# Worked Problems: An Antibody Against a Streptomyces MarR-Family Regulator

Target, a MarR-family DNA-binding transcriptional regulator from Streptomyces: MEKERPIGYWLKHLHNLLEDQLETTLADHSVSRRHWQVLNSLAREPHDEAALRTALAPFWEEGAPTLEASLGELTGRGWITQTRGGGPFALTEQGRAVHGALTRQVQRTRAQVLTGVSPDQYTDVVRTLAAMARNVEQALTEGRPEPV

Starting antibody, heavy chain (HC) and light chain (LC), each numbered sequentially: VH: QVQLPESGPRLVKPSETLSLTCSVSGESISNRRYMWTWIRQHPGKGLEWIGNIYYPGYPAYSPSLKTRLTISIDTSKNQFYLRLNSATAADTAVYYCARLRILPGLLFPIYYYMDVWGQGTTVTVSS VL: DIVMTQSPLSLPVTPGEPASISCRSSQSLLDLEGLSSLDWYLQKPGQSPQLLIYLGIIRGSGVPDRFSGSGSGTYFTLKISRVEAEDVGVYYCMQTSNLRPTFGQGTKVEIK

The predicted pose of the binder on its target:
Amino acid sequence: MEKERPIGYWLKHLHNLLEDQLETTLADHSVSRRHWQVLNSLAREPHDEAALRTALAPFWEEGAPTLEASLGELTGRGWITQTRGGGPFALTEQGRAVHGALTRQVQRTRAQVLTGVSPDQYTDVVRTLAAMARNVEQALTEGRPEPV
Amino acid sequence: QVQLPESGPRLVKPSETLSLTCSVSGESISNRRYMWTWIRQHPGKGLEWIGNIYYPGYPAYSPSLKTRLTISIDTSKNQFYLRLNSATAADTAVYYCARLRILPGLLFPIYYYMDVWGQGTTVTVSS
Amino acid sequence: DIVMTQSPLSLPVTPGEPASISCRSSQSLLDLEGLSSLDWYLQKPGQSPQLLIYLGIIRGSGVPDRFSGSGSGTYFTLKISRVEAEDVGVYYCMQTSNLRPTFGQGTKVEIK
């Protein structure tokens, strides 16, 4: 009788595999995760540097290239432009093409991951994982009484 | 238990600055999992987003209010603030602060939702 | 801005029966992970808003099972399987797919 591996194993394993897939896709197009984050943010609409900083701050690790450096590199590649001095950044035609190609490849990879998984199954998995995370978050908060 | 009481003057004269404070208890305002938000609701109307602040990042503002709006943070008091210059009668509303839970997606983008709201404070802009 | 349009704007209900509210966005809210950046909030009379649903489909903490969210892309539905008297209030959808969240106009739910 074969034992199933515990949920913690599968969570860590799938997360690592999905991260590796994304990094491989980005590397194949010579795009860093920071470049992808900027391109993806600008794909919907132009943003000034302040707006980009606010949106990307949760993902920006200490020691990573600065937002200014990333914007400079993407500008130098001709993928983004700043339409007025100090104004919003926007994707160029080339930038939209690169972002589109990356998006299509990520979409294909996601479809492969979901092979044999119905939309209802996916929805149930997401809801279940969210409920479990919420229960643990509550337990960690409620386990620490406030001082008087 | 996280609470977000709003405070500040309930009556503001036209052209003056509307200033509100949100006092955060039960959670550190510098926690990287959260943004801090101002929302308002005009009499008999729906909800309107005003702006966010993410410690230690820059604030983000509603485009319609951006030129008059400042949102700031004071970690030593665990508070964040709303300042709206040149108030008019159109700024009369109930003002809420709220905590935004940030959910970074694996593939990006950011998701978020407002999991804790203040009780709201009514500000009237009138002569 | 992404415009969020709710229907109906007023919804009289009978306790014990189902209710449904729709929300439509002017742009797709679907992400590359197959989820949509859409929240539902309830504002009961005299109270501040409270979270019901996020990511279009996930119930917030403490939200009863009779509430469910569905939909993807540009069209979303909040369903109440069996309306209770405490469910009266104004329901708002809100998109979070860009740096500038926007709310729907609200749907006022009242007992007939």

Every structure here is modelled, and every verdict on binding comes from a computed score of the interface, not from a measurement.

## LC CDR1 and CDR3

How does the variant carrying LC L32F, LC G34A and LC L35N stack up on binding against the parent, the best design so far?

Prediction: behind it. In the parent, LC L32 in CDR1 lies against the target's W36, T103, V106 and Q107, and its backbone hydrogen-bonds to R110. F32 keeps W36, T103 and V106 and adds N40, but loses Q107 and the backbone bond. LC L35 rests on Y122 and V126; N35 only grazes Y122. LC A34, like G34, makes only slight contact. A likely contributor is polar asparagine replacing an oily side chain at 35, though the three mutations are not separated. The parent stays.

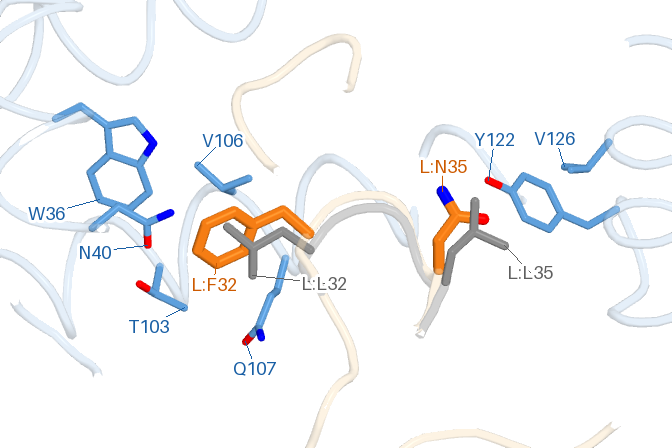
Close-up of LC L32F and LC L35N, with the old side chains gray, the new ones orange and target residues including W36, V106, Y122 and V126 blue. Here and below, any dashes link polar atoms that lie close in one sampled model; only those that persist from model to model count as bonds in the text.

Should the combination of LC L32K, LC N98L and LC R100Y be considered a gain-of-binding variant?

Prediction: no, it loses binding, and by a large margin. K32 touches only the target's T103, giving up W36, V106, Q107 and the backbone bond to R110. In CDR3, LC R100 had a salt bridge with E45; Y100 rests on E45 and H47 without that charge pairing. LC N98 made slight contact with R44 and E45, and L98 makes none that lasts. Charged lysine probably suits the oily surroundings of position 32 poorly, but the size of the loss can't be assigned to one mutation. The parent stays.

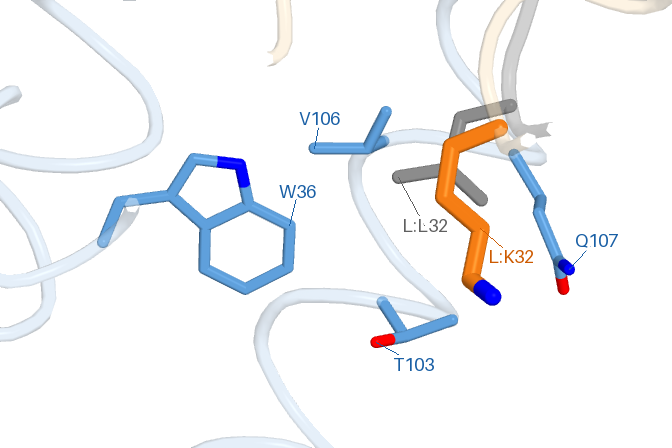
Close-up of LC L32K, with the target's W36, T103, V106 and Q107.

Does LC L99V make this binder stickier to the target?

Prediction: no, about equally sticky. LC L99 in CDR3 sits against the target's H47, A51 and A55. V99 holds on to A55, gives up H47 and A51, and picks up T54. Valine is smaller but still oily, which may be why the swap is tolerated. The parent stays.

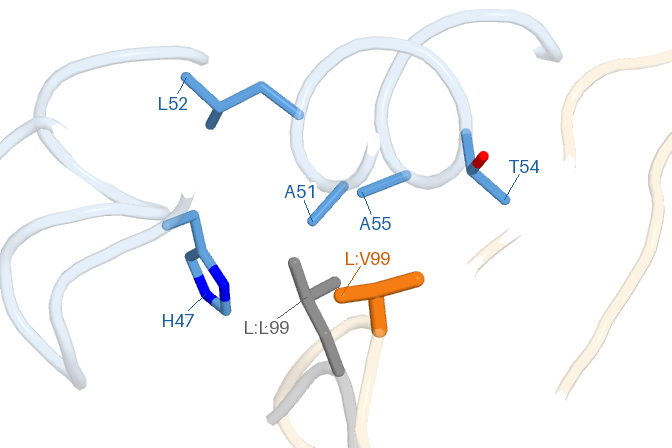
Close-up of LC L99V, with the target's H47, A51, L52, T54 and A55.

## HC CDR3 and LC CDR2

How does the HC L106K, HC L107Y and HC I110V variant stack up against the parent on binding?

Prediction: roughly level. HC L106, in CDR3, touches the target's L18 and E19. K106 keeps L18, reaches L22, forms a salt bridge with E19, and its side chain hydrogen-bonds to the backbone of L18. HC L107 rests on L22 and bonds through its backbone to W36; Y107 keeps L22, adds V106 and moves the backbone bond to N40. HC I110 touches A55, P58 and F59, but V110 keeps only F59. The new contacts at 106 may offset the smaller side chain at 110. The parent stays.

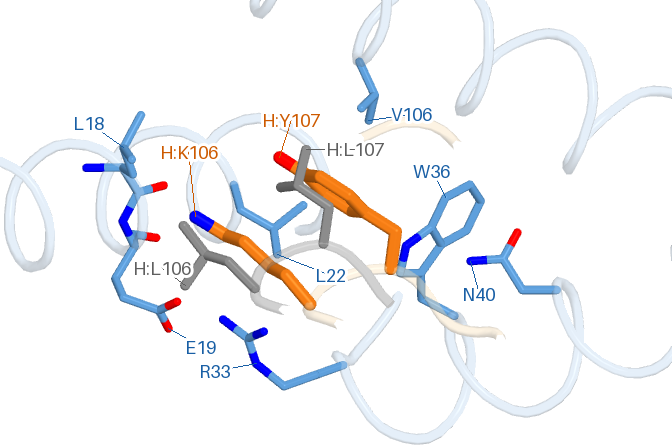
Close-up of HC L107Y and HC L106K, with target residues including L18, E19, L22, W36 and V106.

Should the trio LC Y54V, LC I57D and LC S61R be considered a gain-of-binding variant?

Prediction: no, it loses binding. LC I57 in CDR2 rests on the target's T123 and R127 and makes a backbone bond to R127; D57 has no lasting contact. LC S61 touches R134 and hydrogen-bonds to Q138, while R61 only rests on Q138. Framework LC Y54 made slight contact with A130 and R134, and V54 makes none. Nearby, LC L32 also loses V106 and Q107. Arginine at 61 may be repelled by the target's like-charged R134, but no mutation is isolated here. The parent stays.

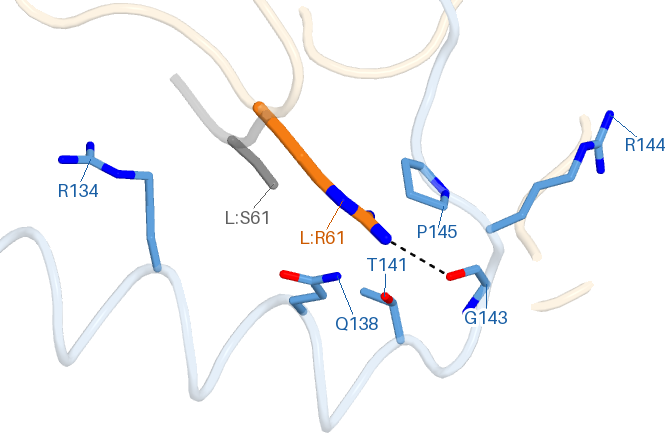
Close-up of LC S61R, with target residues including R134, Q138 and R144.

Does HC L107W make this binder stickier to the target?

Prediction: no, about equally sticky. HC L107 touches the target's L22 and bonds through its backbone to W36. W107 keeps both and spreads onto L18 and V106. The larger ring system gains contact area, yet the contacts don't explain why this brings no predicted benefit. The parent stays.

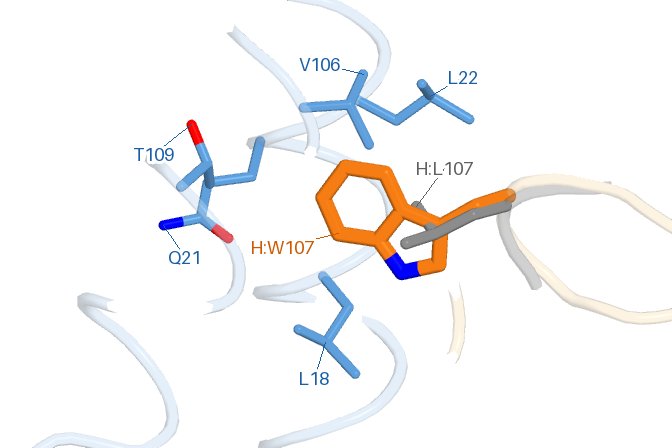
Close-up of HC L107W, with the target's L18, Q21, L22, V106 and T109.

How does the HC F108D variant stack up against the parent on binding?

Prediction: ahead of it. HC F108, in CDR3, lies against the target's Q37 and N40. D108 forms a salt bridge with R33 and touches W36 and Q37. The backbone of HC L106 also gains a hydrogen bond to R33, while HC A60 loses T54, HC I110 loses A55 and LC S28 loses its backbone bond to R44. The likely reason is charge: a negative aspartate suits the positive R33. D108 is carried forward in the new parent.

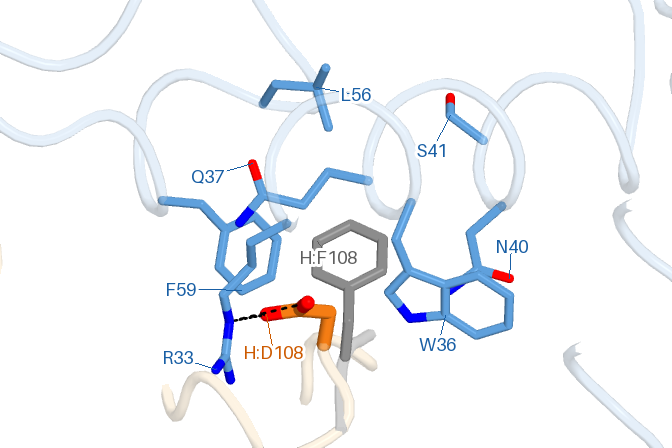
Close-up of HC F108D, with target residues including R33, W36, Q37 and N40.

## HC CDR3 with LC CDR1 and CDR2

Should the combination of HC P104G, LC L35A and LC I58P be considered a gain-of-binding variant?

Prediction: no, it loses binding. HC P104 sits on the target's F59; G104 hardly meets it. LC L35 touches Y122 and V126, and A35 reaches neither. LC I58, in CDR2, rests on V126 and A130, and P58 keeps only A130. Backbone bonds to R127 from LC I57 and LC G69 disappear as well. All three new side chains are smaller, which plausibly leaves oily target surface uncovered. The parent stays.

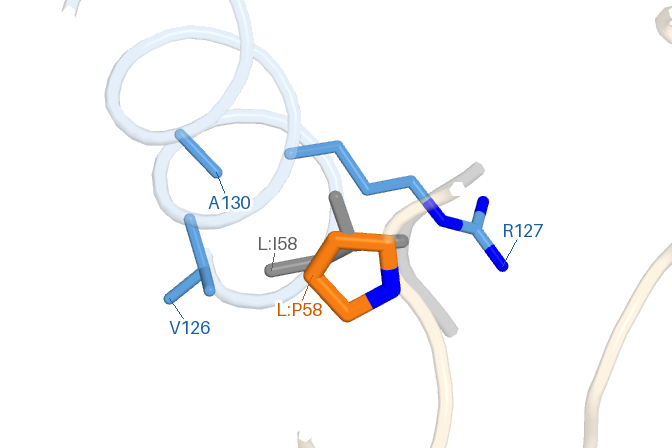
Close-up of LC I58P, with the target's V126, R127 and A130.

Does the set HC D108L, HC P109Y and LC I58L make this binder stickier to the target?

Prediction: no, about equally sticky. HC D108 pairs with the target's R33 and touches W36 and Q37. L108 loses the salt bridge but covers L22, R33, W36, Q37 and F59. HC Y109 rests on N40, where P109 had only slight contact with F59. LC L58 keeps V126 and A130 and adds R127. Wider oily contact may make up for the lost charge pair, though the other two mutations could also be compensating. The parent stays.

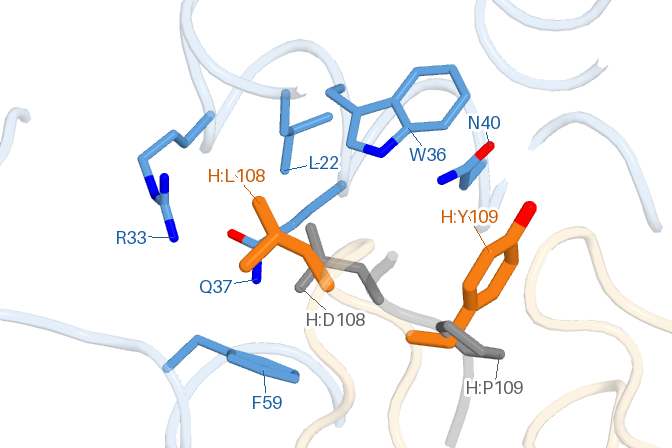
Close-up of HC D108L and HC P109Y, with the target's L22, R33, W36, Q37, N40 and F59.

How does the HC L106W variant stack up against the parent on binding?

Prediction: roughly level. HC L106 touches the target's L18 and E19, with a backbone bond to R33. W106 keeps L18 and the backbone bond, leaves E19, reaches R110 and V113, and hydrogen-bonds through its side chain to the backbone of L18. Against that, HC P104 loses F59, HC L107 trades L22 for R110, and LC G69 loses its backbone bond to R127. The losses nearby may cancel what the larger aromatic side chain gains. The parent stays.

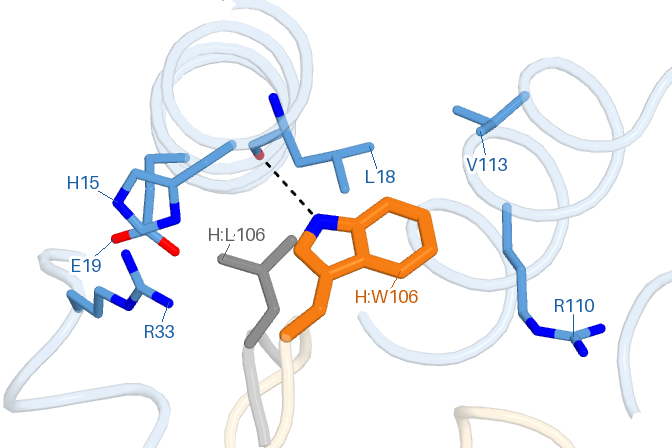
Close-up of HC L106W, with target residues including L18, E19, R33, R110 and V113.

Should LC I58F be considered a gain-of-binding variant?

Prediction: no, it loses binding. LC I58 rests on the target's V126 and A130, and F58 keeps both while adding R127. Its neighbors fare worse: LC L35 loses Y122, and LC I57 loses T123 and its backbone bond to R127. Phenylalanine is bulkier than isoleucine and may crowd this spot. The parent stays.

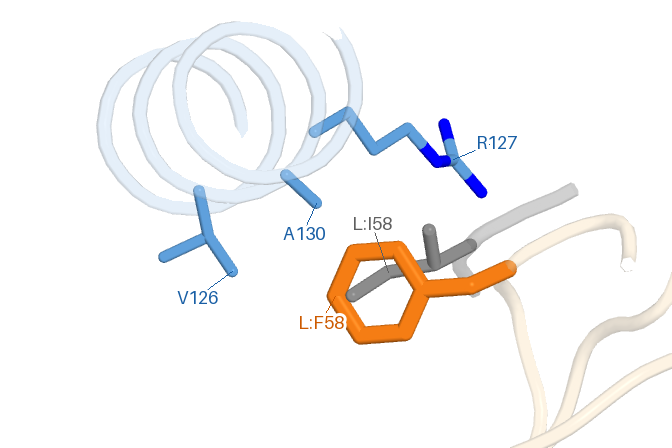
Close-up of LC I58F, with the target's V126, R127 and A130.

## HC CDR3 beside HC CDR2 and LC CDR3

Does the trio HC P104L, HC L106W and HC L107F make this binder stickier to the target?

Prediction: yes, stickier. HC P104 touches the target's F59; L104 covers P58 too. W106 gives up E19 and the backbone bond to R33 that L106 had, but keeps L18 and gains R110 and V113. HC L107 touched L22 and V106; F107 keeps V106, adds T109 and R110, and retains the backbone bond to W36. Larger oily and aromatic side chains probably cover more of the helices. W106 alone was level, so the gain belongs to the combination. All three mutations are carried forward.

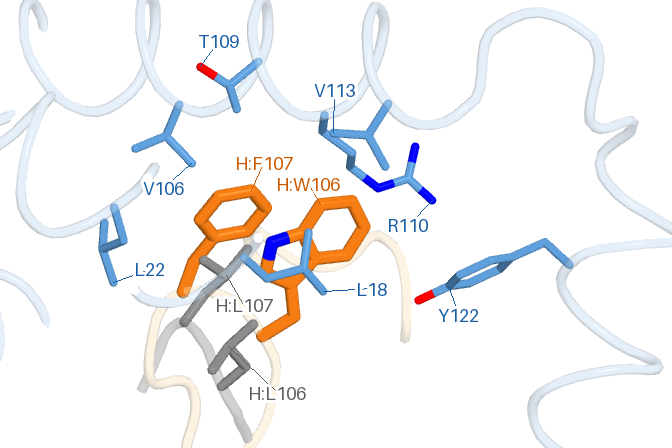
Close-up of HC L107F and HC L106W, with target residues including L18, V106, T109, R110 and V113.

How does the HC Y54M, HC D108I and LC S97E variant stack up against the parent on binding?

Prediction: behind it. M54, in HC CDR2, keeps Y54's contacts with the target's A57 and P58. I108 touches L22, W36, Q37 and F59 but loses D108's salt bridge with R33 and hydrogen bond to Q37. E97 gains a salt bridge with R44, where LC S97 had only slight contact. The backbone bond from HC F107 to W36 also goes. Losing the charge pair at R33 may outweigh gaining one at R44, but the mutations came together, and D108L was level in an earlier combination. The parent stays.

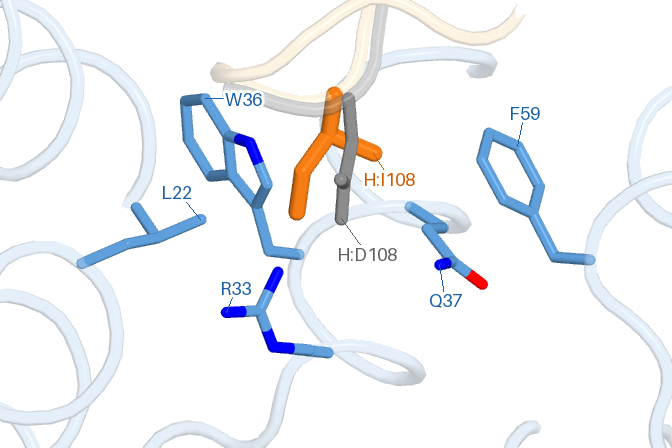
Close-up of HC D108I, with the target's L22, R33, W36, Q37 and F59.

Should the combination of HC Y58L, LC L35Y and LC L99S be considered a gain-of-binding variant?

Prediction: no, it loses binding. HC Y58, in CDR2, touches the target's R53, T54 and A57 and has a backbone bond to T54; L58 keeps only R53 and T54. Y35 holds Y122 and adds V126. LC L99 sits on A55, whereas S99 makes only slight contact with E45 and H47. Small, polar serine probably can't replace leucine's oily contact, though Y58L may contribute as much. The parent stays.

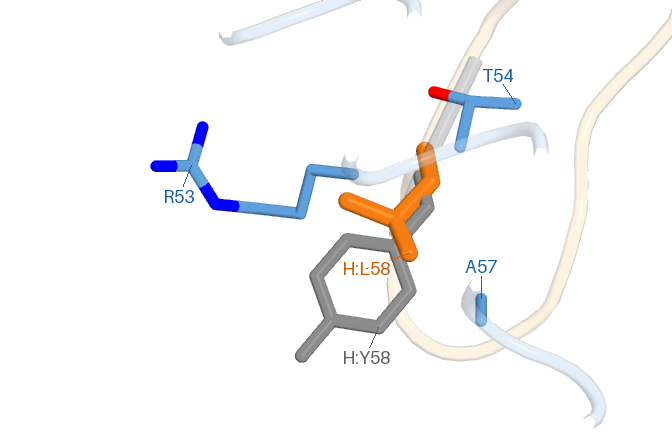
Close-up of HC Y58L, with the target's R53, T54 and A57.

## LC Loops, HC CDR2 and HC CDR1

Does the set LC L29W, LC G60S and LC L99M make this binder stickier to the target?

Prediction: no, less sticky. M99 keeps the target's A55 and adds T54. W29 loses the slight contact L29 had with R44, and position 60 has no lasting contact before or after. Elsewhere, HC M35 and HC A60 lose T54, and HC F107 trades R110 for L22. These modest shifts don't clearly explain the result. The parent stays.

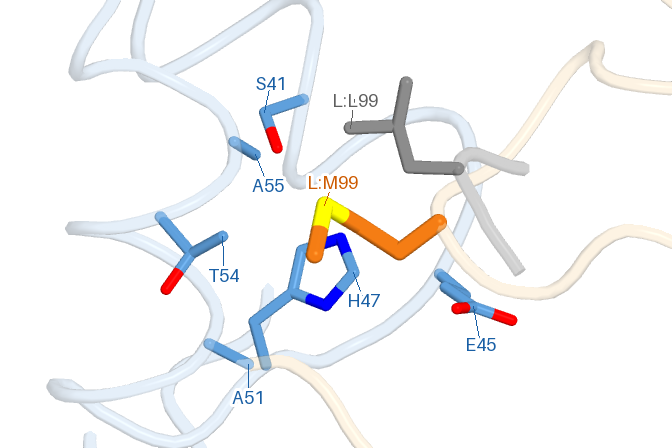
Close-up of LC L99M, with target residues including E45, H47, T54 and A55.

How does the HC Y58D, HC Y112R and LC S28K variant stack up against the parent on binding?

Prediction: behind it. D58 forms a salt bridge with the target's R53 and keeps the backbone bond to T54, but loses Y58's contact with T54 and A57. R112 has the same slight contact with A55 as Y112. LC S28 had a backbone bond to R44, and K28 has no lasting contact. Lysine near the like-charged R44 is one plausible problem, not isolated from the others. The parent stays.

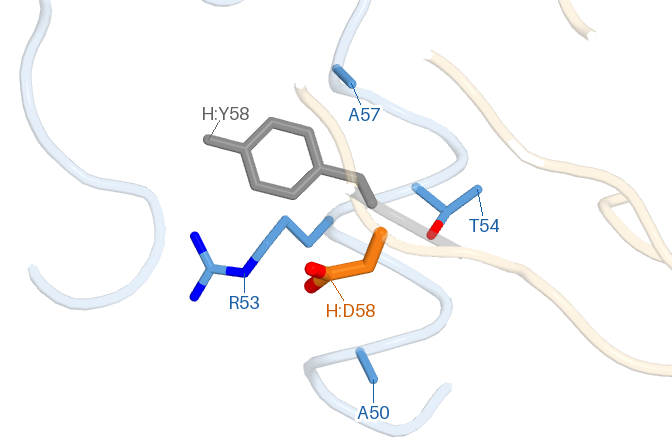
Close-up of HC Y58D, with the target's A50, R53, T54 and A57.

Should the trio HC M35F, HC I110L and LC E33D be considered a gain-of-binding variant?

Prediction: yes, it gains binding. HC M35, in CDR1, touches the target's T54; F35 adds P58. HC I110 rests on F59, and L110 adds P58. LC D33 keeps E33's backbone bonds to R110 and Y122 but loses the side-chain bond to Y122. Nearby, LC D31 gains a salt bridge with R44, while HC Y58 loses its backbone bond to T54. Added oily contact around P58 may help, but the three mutations are not separated. All three are carried forward.

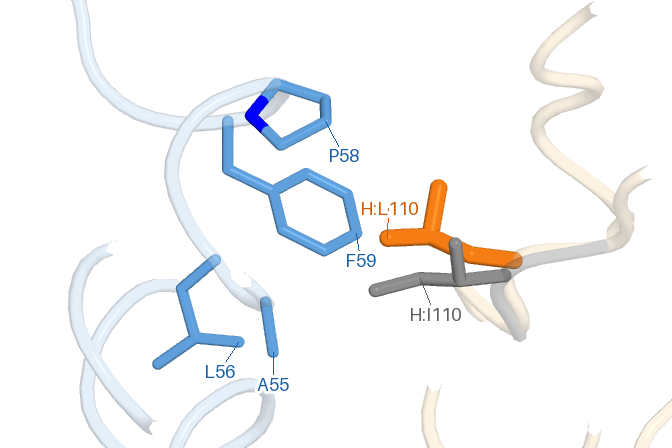
Close-up of HC I110L, with the target's A55, L56, P58 and F59.

This last variant is the overall best, and its predicted binding is far better than the starting antibody's. It carries HC M35F, P104L, L106W, L107F, F108D and I110L, plus LC E33D.

Final antibody, HC and LC: VH: QVQLPESGPRLVKPSETLSLTCSVSGESISNRRYFWTWIRQHPGKGLEWIGNIYYPGYPAYSPSLKTRLTISIDTSKNQFYLRLNSATAADTAVYYCARLRILLGWFDPLYYYMDVWGQGTTVTVSS VL: DIVMTQSPLSLPVTPGEPASISCRSSQSLLDLDGLSSLDWYLQKPGQSPQLLIYLGIIRGSGVPDRFSGSGSGTYFTLKISRVEAEDVGVYYCMQTSNLRPTFGQGTKVEIK

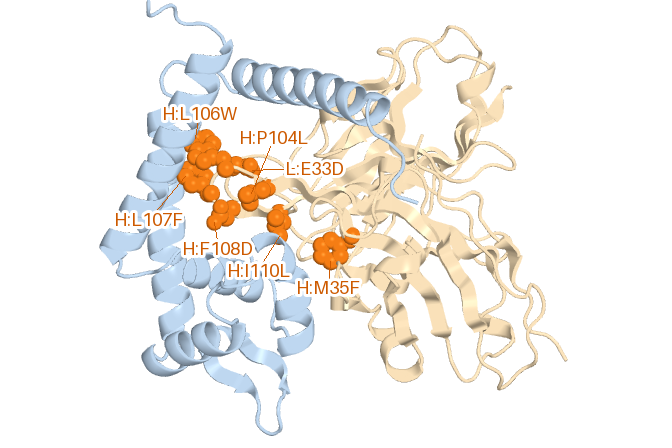
The whole final complex, with the target pale blue, the antibody pale orange and the side chains that differ from the start shown as orange spheres.

## What This Target Wants From a Binder

The predictions favor an HC CDR3 that is mostly oily and aromatic, with one well-placed negative charge. D108 facing the target's R33 is the clearest lesson, because F108D gained on its own. Leucine there was level and isoleucine lost, each alongside other mutations, so the charge looks helpful rather than proven essential. Around it, L104, W106 and F107 work as a set against F59, L18, V113, V106 and R110. Neither W106 nor W107 gained alone.

Near the target's P58 and F59, the predictions favor F35 and L110, though both arrived with LC E33D. At HC position 58, tyrosine is the safer choice: leucine and aspartate both appeared in losing combinations.

On the LC, the favored side chains are oily and of medium size. L32 faces W36, and both phenylalanine and lysine there came with losses. L35 faces Y122, and asparagine, alanine and tyrosine all sat in losing sets. I58 faces V126 and A130; phenylalanine lost on its own, proline lost in company, and leucine was level in company. At 99, valine was level alone, while serine and methionine lost in combinations.

Charge deserves care. R100 pairs with E45 and D31 with R44, so the predictions favor keeping those pairs. They advise against positive charge near R44 or R134, and against charge at LC 32 or 57, though each of those warnings rests on mutations tested together.